The target is a Zn-dependent hydrolase (glyoxylase-like) from Ktedonobacteraceae.

Target sequence: MGVESKEMVMSESLQQLAENIWIFPRDRDANKVQPNVGVICTATQTVLIDSGNSPSHARRIQAALEKIQAPPVTHIIYTHHHWDHTFGACVFGAPVIAHDLCQELLTHSAEQLSRQQESAQHNPLAQAIERESTFRYILPSTTFARTMTLSLDGLTLELEHVGGAHAADSIVVRIKERGVMFLGDCYYPPPAYQQSDKQKTNWSMLASFIKEPGFDIFVEGHSNPLKGAAFLKRLSISLMARI

Starting minibinder: EDASINLFLEMLLQHLERQLYFLRERRLDRDDDDDDDADADDRTAERLVQAAQRRMVAMYQGGASPDTIQNFQRGIVDALANGNIDRMAYLLDQ

Co-folded model of the target and the binder:
């Protein structure tokens, strides 16, 4: 079946959302944990929003950047500390910006992984990480507590800590000149291991971002980018009636 | 004790979380008028996925091997990919 090969090739291409703004798209296959990775390209710089789930994922992103002749990656911004957003950073060699708590959580995780890899105990995940011989945690070298602004050849990236039940270190990235906001996973339910009977998507948090004036495109971690006005209409009709 | 930081368990649970997102996307993509039975099936599958996540946490806390937890998770994912809600319920009853 040749159709499957074409669909796999499509998932290896950057999708342009606006001038200067692309994503390496999430994988629609529900058996994959491949989130969207943001790509902000100016005349001289490329900034990534998250970094992929692995060195392998990041190398696919790197290949896609080369196809469009993107400028060098100069910064990576982590939306939050989860592995599927941070494990690809080691491929790019760029400094990382994130919230203060993201740095703390990743430092702890890196120490734990080192202890697990030193153990004689067999662990399939540790073996998979060892086969990715280039993997290492890349910790944020620049952090912020509440907000931070990054200027790129006239574009402005406004980073804001929003927290939330999914990951307390969650930030959003606003690009007002293009009407695009990167949300990561900030409105998603808490992870199952945090023991909540109330595994609820925070729809009101999402709605508040979508209602913010001047933005039309909202990039979340694991679904297609949302078009604000159209999504609000669908949400009010379909999901809010079911709450 | 910080049992919530085991990366292996986190990765397996997140595979199931991805399934929840897929089911929600599917419901959002359907026309309101047409398919109440499919919506009901998807809500049932969501409840069973969440129950599976809770079972995996309990298995981990009870000392189940990584392979046992992974095999359970694979069974749930395979059943869900085939639309087999009865199989999911069976695995949860084990």
């Amino acid at each position: 079946m040749g159709v499957e090969s074409k669909e796999m090739v499509m998932s290896e291409s950057l999708q342009q959302l606006a001038e200067n703004i692309w994503i390496f798209p999430r994988d629609r296959d529900a058996n994959k944990v491949q989130p969207n990775v943001g790509v902000i390209c100016t005349a001289t710089q490329t900034v990534l929003i998250d970094s992929g789930n692995s060195p392998s994922h990041a190398r696919r992103i790197q290949a896609a950047l080369e196809k469009i002749q993107a400028p060098p990656v100069t910064h990576i911004i982590y939306t939050h500390h989860h592995w599927d957003h941070t494990f690809g950073a080691c491929v790019f060699g760029a400094p990382v910006i994130a919230h203060d708590l993201c740095q703390e959580l990743l430092t702890h995780s890196a120490e734990q992984l080192s202890r697990q890899q030193e153990s004689a105990q067999h662990n399939p995940l540790a073996q998979a990480i060892e086969r990715e011989s280039t993997f290492r945690y890349i910790l944020p070298s620049t952090t912020f507590a509440r907000t931070m602004t990054l200027s790129l050849d006239g574009l402005t990236l406004e980073l804001e800590h929003v927290g939330g039940a999914h990951a307390a270190d969650s930030i959003v990235v606003r690009i007002k000149e293009r009407g695009v906001m990167f949300l990561g996973d900030c409105y998603y339910p808490p992870p199952a291991y945090q023991q909540s009977d109330k595994q609820k998507t925070n729809w009101s948090m999402l709605a508040s971002f979508i209602k913010e004036p001047g933005f039309d495109i909202f990039v979340e971690g694991h679904s297609n980018p949302l078009k604000g006005a159209a999504f609000l209409k669908r949400l009010s009709i379909s999901l809010m009636a079911r709450i | 004790e910080d049992a919530s930081i085991n990366l292996f368990l986190e990765m397996l649970l997140q595979h199931l979380e991805r399934q929840l997102y897929f089911l929600r996307e599917r419901r959002l993509d359907r026309d309101d008028d047409d398919d109440d039975d499919a919506d009901a099936d998807d809500r049932t599958a969501e409840r069973l996925v969440q129950a599976a996540q809770r079972r995996m946490v309990a298995m981990y806390q009870g000392g189940a091997s990584p392979d046992t937890i992974q095999n359970f998770q694979r069974g749930i994912v395979d059943a869900l990919a085939n639309g087999n809600i009865d199989r999911m319920a069976y695995l949860l009853d084990q």

All structures and binding effects described here were predicted by computer, not measured.

The first trial, E1S + H15V, outperformed the starting design in silico by a wide margin. Binder position 1 had no steady contact either way. In helix 1, H15 had rested on the target's V33, whereas V15 sat against its A30 and N31. The binder shifted, bringing I5 onto the target's Y193 and easing a like-charge encounter between binder R18 and target R26. The compact valine plausibly allowed better seating, though it was not tested alone. This became the current lead.

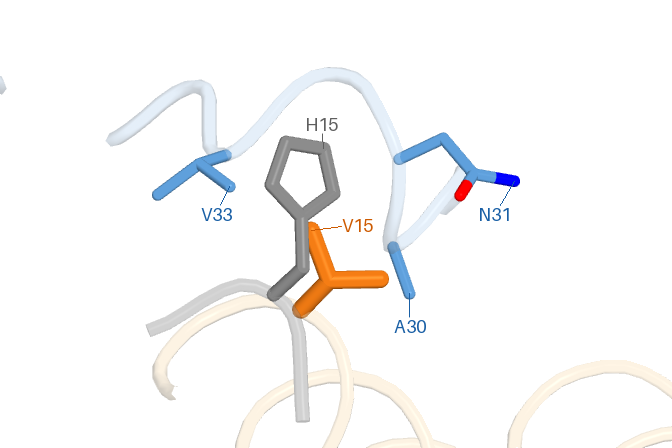
H15V beside target A30, N31 and V33, with the old side chain gray, the new one orange and target residues blue. The close-ups each come from a single predicted structure, whose polar contacts are dashed; the text goes by what most predictions agree on, which may be fewer bonds.

Q14E + D29I underperformed the current lead in silico. Q14 in helix 1 had hydrogen-bonded to the target's W83. Glutamate stayed against W83 and V33 but lost that bond and put a negative charge near target D84, a likely source of repulsion. Binder position 29 made no lasting contact before or after.

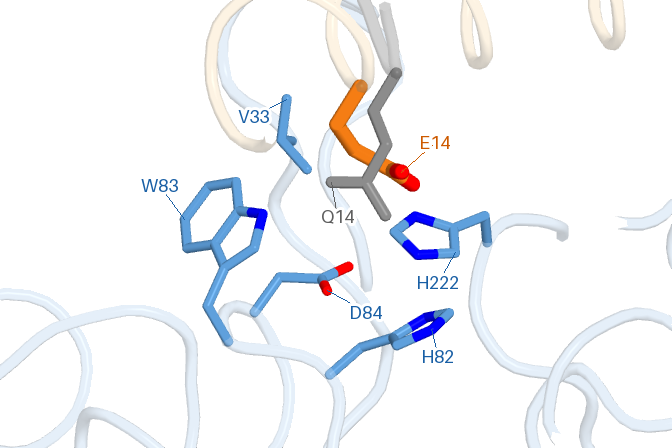
Q14E with target V33, H82, W83, D84 and H222.

Next came D2E + F22H + R24L + V57I, which outperformed the current lead in silico. In helix 1, R24 had been close to the target's similarly charged R242, while L24 lay against target W203, apparently trading repulsion for hydrophobic contact. F22 had leaned on target R28; histidine hydrogen-bonded to that residue's backbone and touched A30. In helix 2, the larger I57 reached target A192 as well as Y193, and binder position 2 stayed on target Q194. No single change can take the credit, and all four were carried into the new current lead.

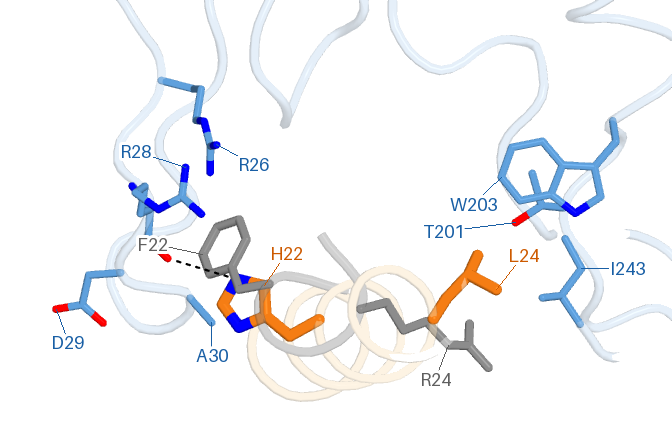
F22H and R24L near target R28, A30, T201 and W203.

With L7M + M11I + D39W + R43Y, the design underperformed badly in silico, and no reliable complex was predicted. L7 and M11 had covered the target's hydrophobic W83 and F87, with M11 also reaching I129. In helix 2, D39 had formed a salt bridge with target R242, and R43 had hydrogen-bonded to its backbone. Disturbing both regions at once may have been too much.

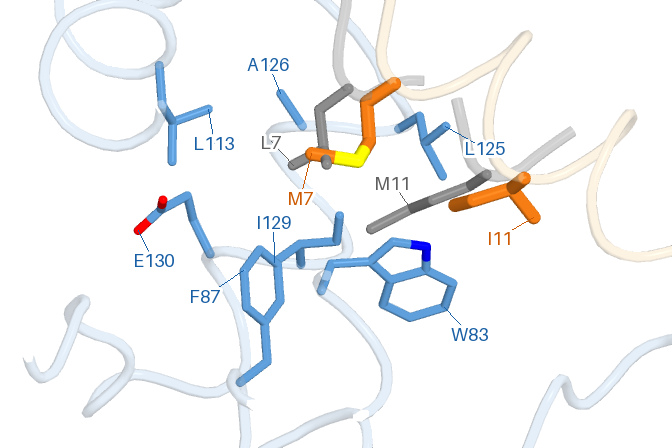
L7M and M11I near target W83, F87, L125 and I129.

A3R + Q19V underperformed in silico. R3, in the opening loop, found a new contact with target L105, and V19 touched target A30 as glutamine had. The binder moved, however, pulling M11 off the target's F87 and both L24 and L28 off its W203. Those hydrophobic losses probably outweighed the gains.

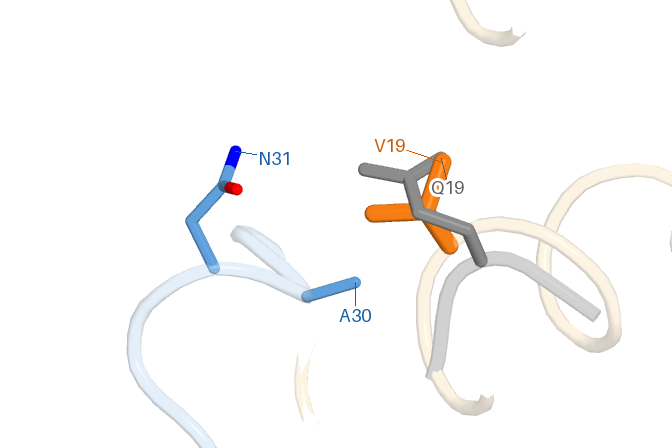
Q19V beside target A30 and N31.

The pair M11Y + D39Y also underperformed in silico. Tyrosine at 11 kept target W83, touched V33 and hydrogen-bonded to the backbone of N31, but gave up F87 and I129, suggesting that methionine fitted this hydrophobic patch better. Y39 exchanged the salt bridge to target R242 for contact with M240 and A241. The shifted binder also lost its hold on W203.

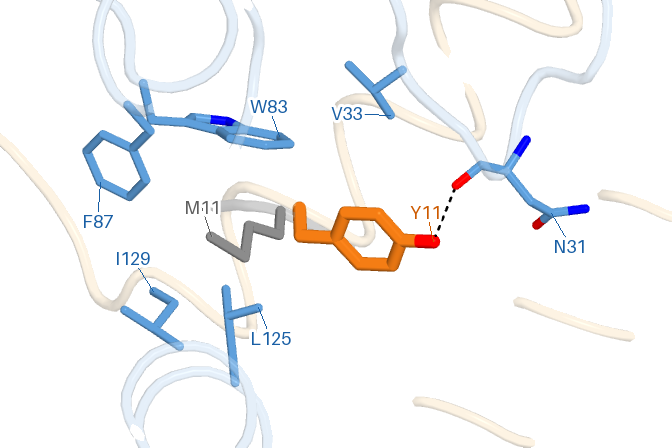
M11Y among target N31, V33, W83, F87 and I129.

In silico, L28I + D39L underperformed the current lead. Late in helix 1, L28 had nestled against target W203 and L239, its backbone hydrogen-bonded to R234. Isoleucine, which branches closer to the backbone, lay against R234 and I237 instead, and binder L24 left W203 too. L39 touched target A241 but could not form a salt bridge. Either change could explain the decline.

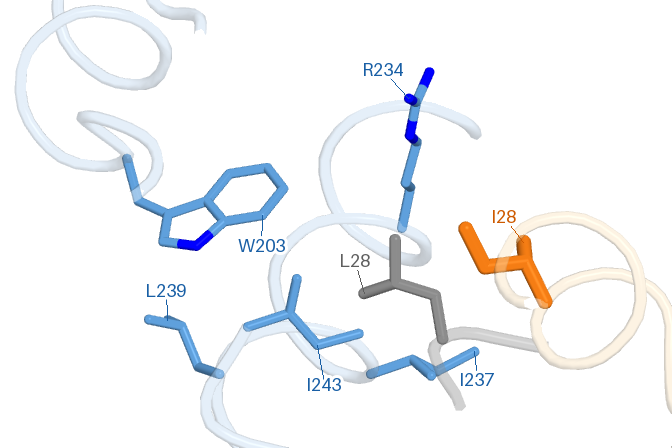
L28I with target W203, R234, I237 and L239.

N6V + F8N underperformed heavily in silico and gave no dependable binding arrangement. Binder N6 had only grazed target Q116, whereas F8 had lain against target N123 and L125. Replacing that ring with a small polar amide seems the likelier cause, although the changes were not separated.

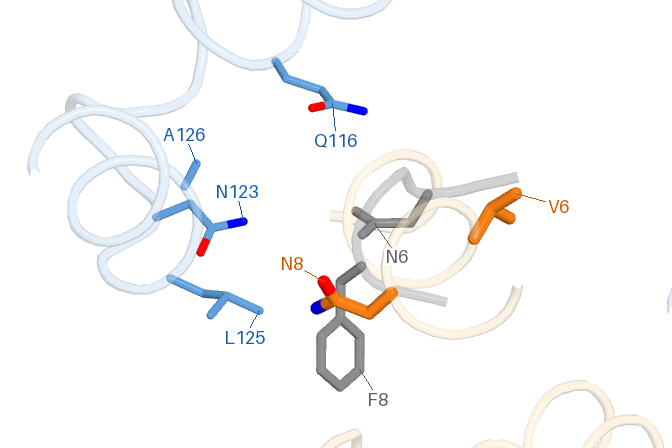
N6V and F8N near target Q116, N123 and L125.

For F8P + V15T, the result was again a large underperformance in silico. Proline lost the contacts with target N123 and L125 and, lacking a backbone NH, may have distorted the start of helix 1. T15 still touched target N31. The binder shifted, and farther along the helix L24 and L28 came away from the target's W203.

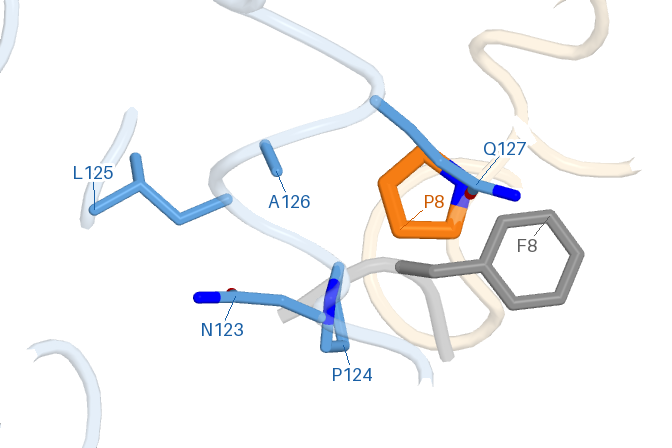
F8P beside target N123, P124 and L125.

I5V + L7Q + L28I + Q61G underperformed by a wide margin in silico, with no trustworthy placement of the binder. I5 had touched target Y193, L7 had covered W83 and F87, and L28 had met W203 and L239, while Q61 only brushed Q195. Shrinking I5, making position 7 polar and reshaping L28 probably weakened several hydrophobic anchors together.

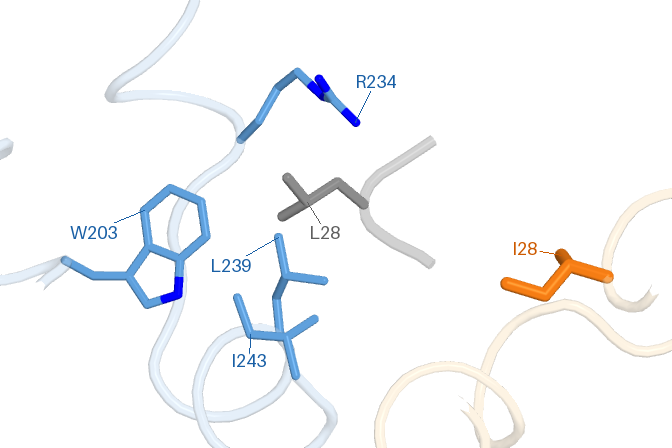
L28I laid onto the earlier design's pose, with target W203, R234, L239 and I243.

The design carrying E2F + V15M strongly underperformed in silico. F2 lay on target Y193 rather than Q194, and the longer M15 added target V33 to its contact with N31. Elsewhere, binder L24 lost target W203 and I57 lost A192. These modest differences do not fully explain so large a drop.

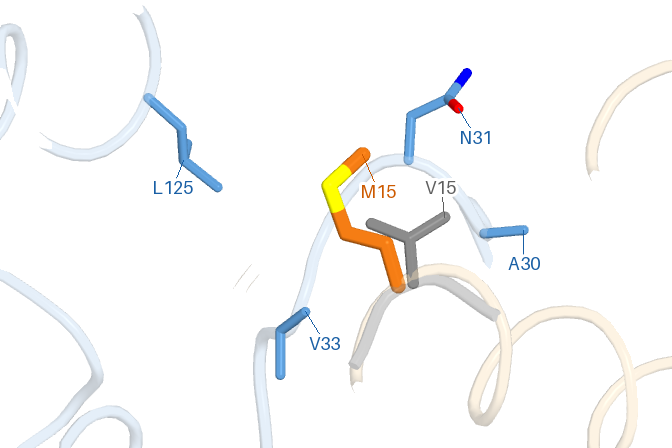
V15M near target A30, N31 and V33.

E2I + Q14Y + Q19I + R43D likewise underperformed severely in silico. Y14 reached target V33, W83, D84 and H166, and hydrogen-bonded to D185 rather than W83. The bulky ring may have displaced the helix, since M11 lost target I129 and F8 lost N123. I2 kept target Q194, I19 only skimmed A30, and D43 lost arginine's bond to the R242 backbone, perhaps because it was too short.

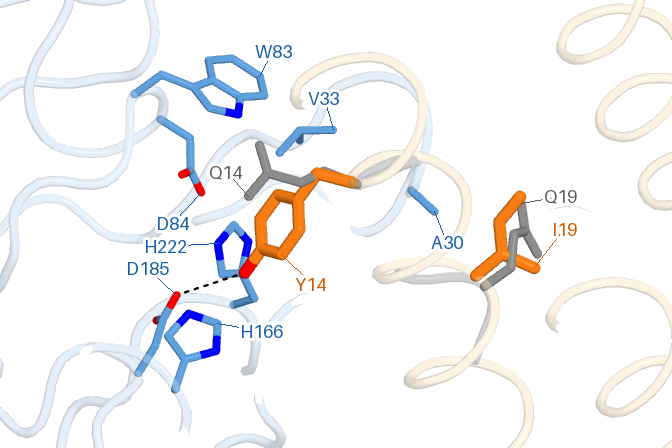
Q14Y and Q19I with target A30, W83, D84, H166 and D185.

The trial of E10S + M11S underperformed sharply in silico and left no credible complex. Binder E10 had spanned target W83 and Y193, next to M11 on W83, F87 and I129. Serines are small and polar, and presumably left this largely aromatic surface uncovered.

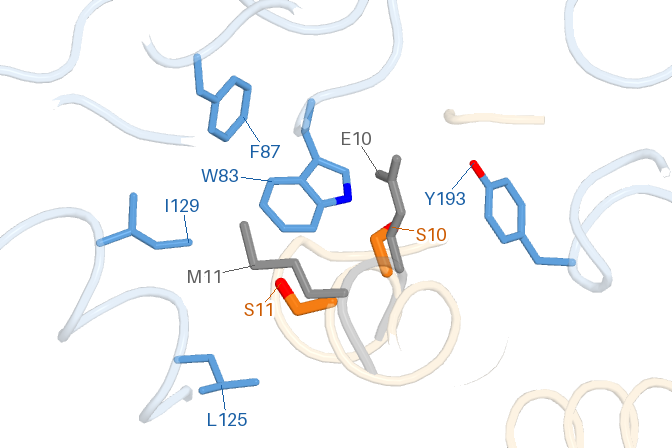
E10S and M11S near target W83, F87, I129 and Y193.

E17Q + R27E + D32A + D39Y underperformed in silico. Binder E17 and R27 lost what had been marginal contacts, and position 32 had no steady partner either way. Y39 settled on target I237 in place of the R242 salt bridge, while the binder shifted and M11 left target F87 and I129. The missing charge pair is a reasonable suspect, though not an isolated one.

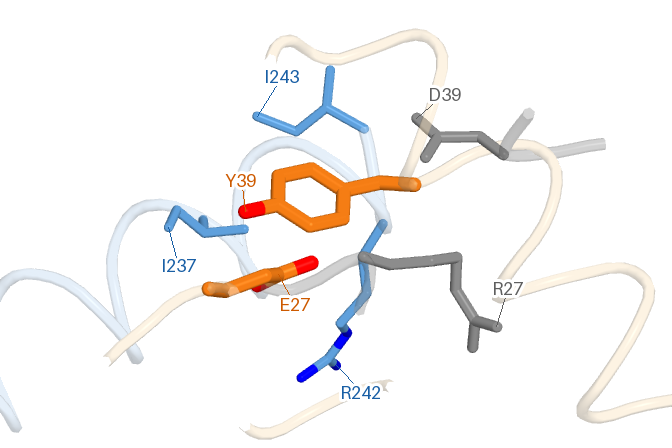
R27E and D39Y near target I237, R242 and I243.

E2K + L9M + E10D + Q19F roughly matched the current lead in silico and was not adopted. K2 kept target Q194 despite the reversed charge, M9 stayed off the interface, and F19 still met target A30. The shorter D10 only grazed target W83 and Y193, and binder Q14 lost its hydrogen bond to W83. Those interactions appeared dispensable in this combination.

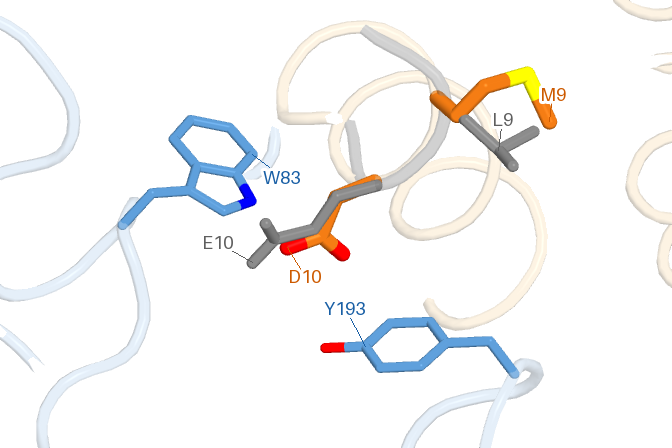
L9M and E10D with target W83 and Y193.

V15S + E25D + D39L + R43P underperformed in silico. S15 only brushed the target around N31, and D25 traded a hydrogen bond to target S223 for a salt bridge with R234. In helix 2, L39 and the helix-disrupting P43 gave up their links to target R242. The binder shifted, taking L7 off target W83 and M11 off F87, losses the new salt bridge apparently could not offset.

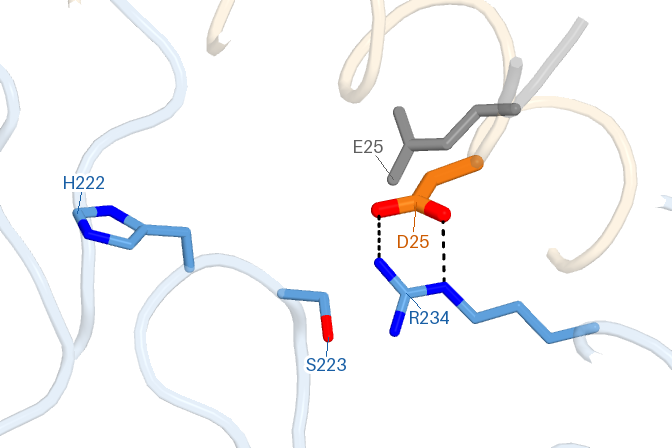
E25D with target H222, S223 and R234.

The best design overall came from the third trial. It carried E1S + D2E + H15V + F22H + R24L + V57I and far outperformed the start in silico, with a confidently predicted interface.

Final sequence: SEASINLFLEMLLQVLERQLYHLLERRLDRDDDDDDDADADDRTAERLVQAAQRRMIAMYQGGASPDTIQNFQRGIVDALANGNIDRMAYLLDQ

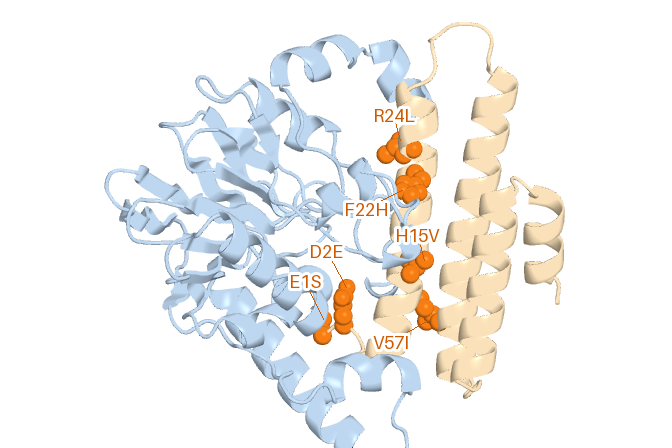
The final complex, with the target pale blue, the binder pale orange and side chains that differ from the start as orange spheres.

The predictions favor a binder whose first helix is anchored by hydrophobic side chains at both ends. At one end, L7, F8 and a flexible M11 cover the target's W83, F87, L125 and I129. At the other, leucines at 24 and 28 meet target W203, a contact lost in many weaker designs. Between them, the models prefer a neutral, medium-sized Q14, a compact V15 by target N31, and H22 bonding to the backbone of target R28. Binder I5, L13 and I57 gather around target Y193, while D39 and R43 engage target R242 through a salt bridge and a backbone hydrogen bond. Binder positions 2, 9, 10 and 19 tolerated some substitutions.

The predictions argue against small polar residues or proline at the hydrophobic anchors, tyrosine at 11 or 14, like charges near target D84 or R242, and hydrophobic replacements for D39. Since every trial combined changes, these preferences are inferences from the overall pattern.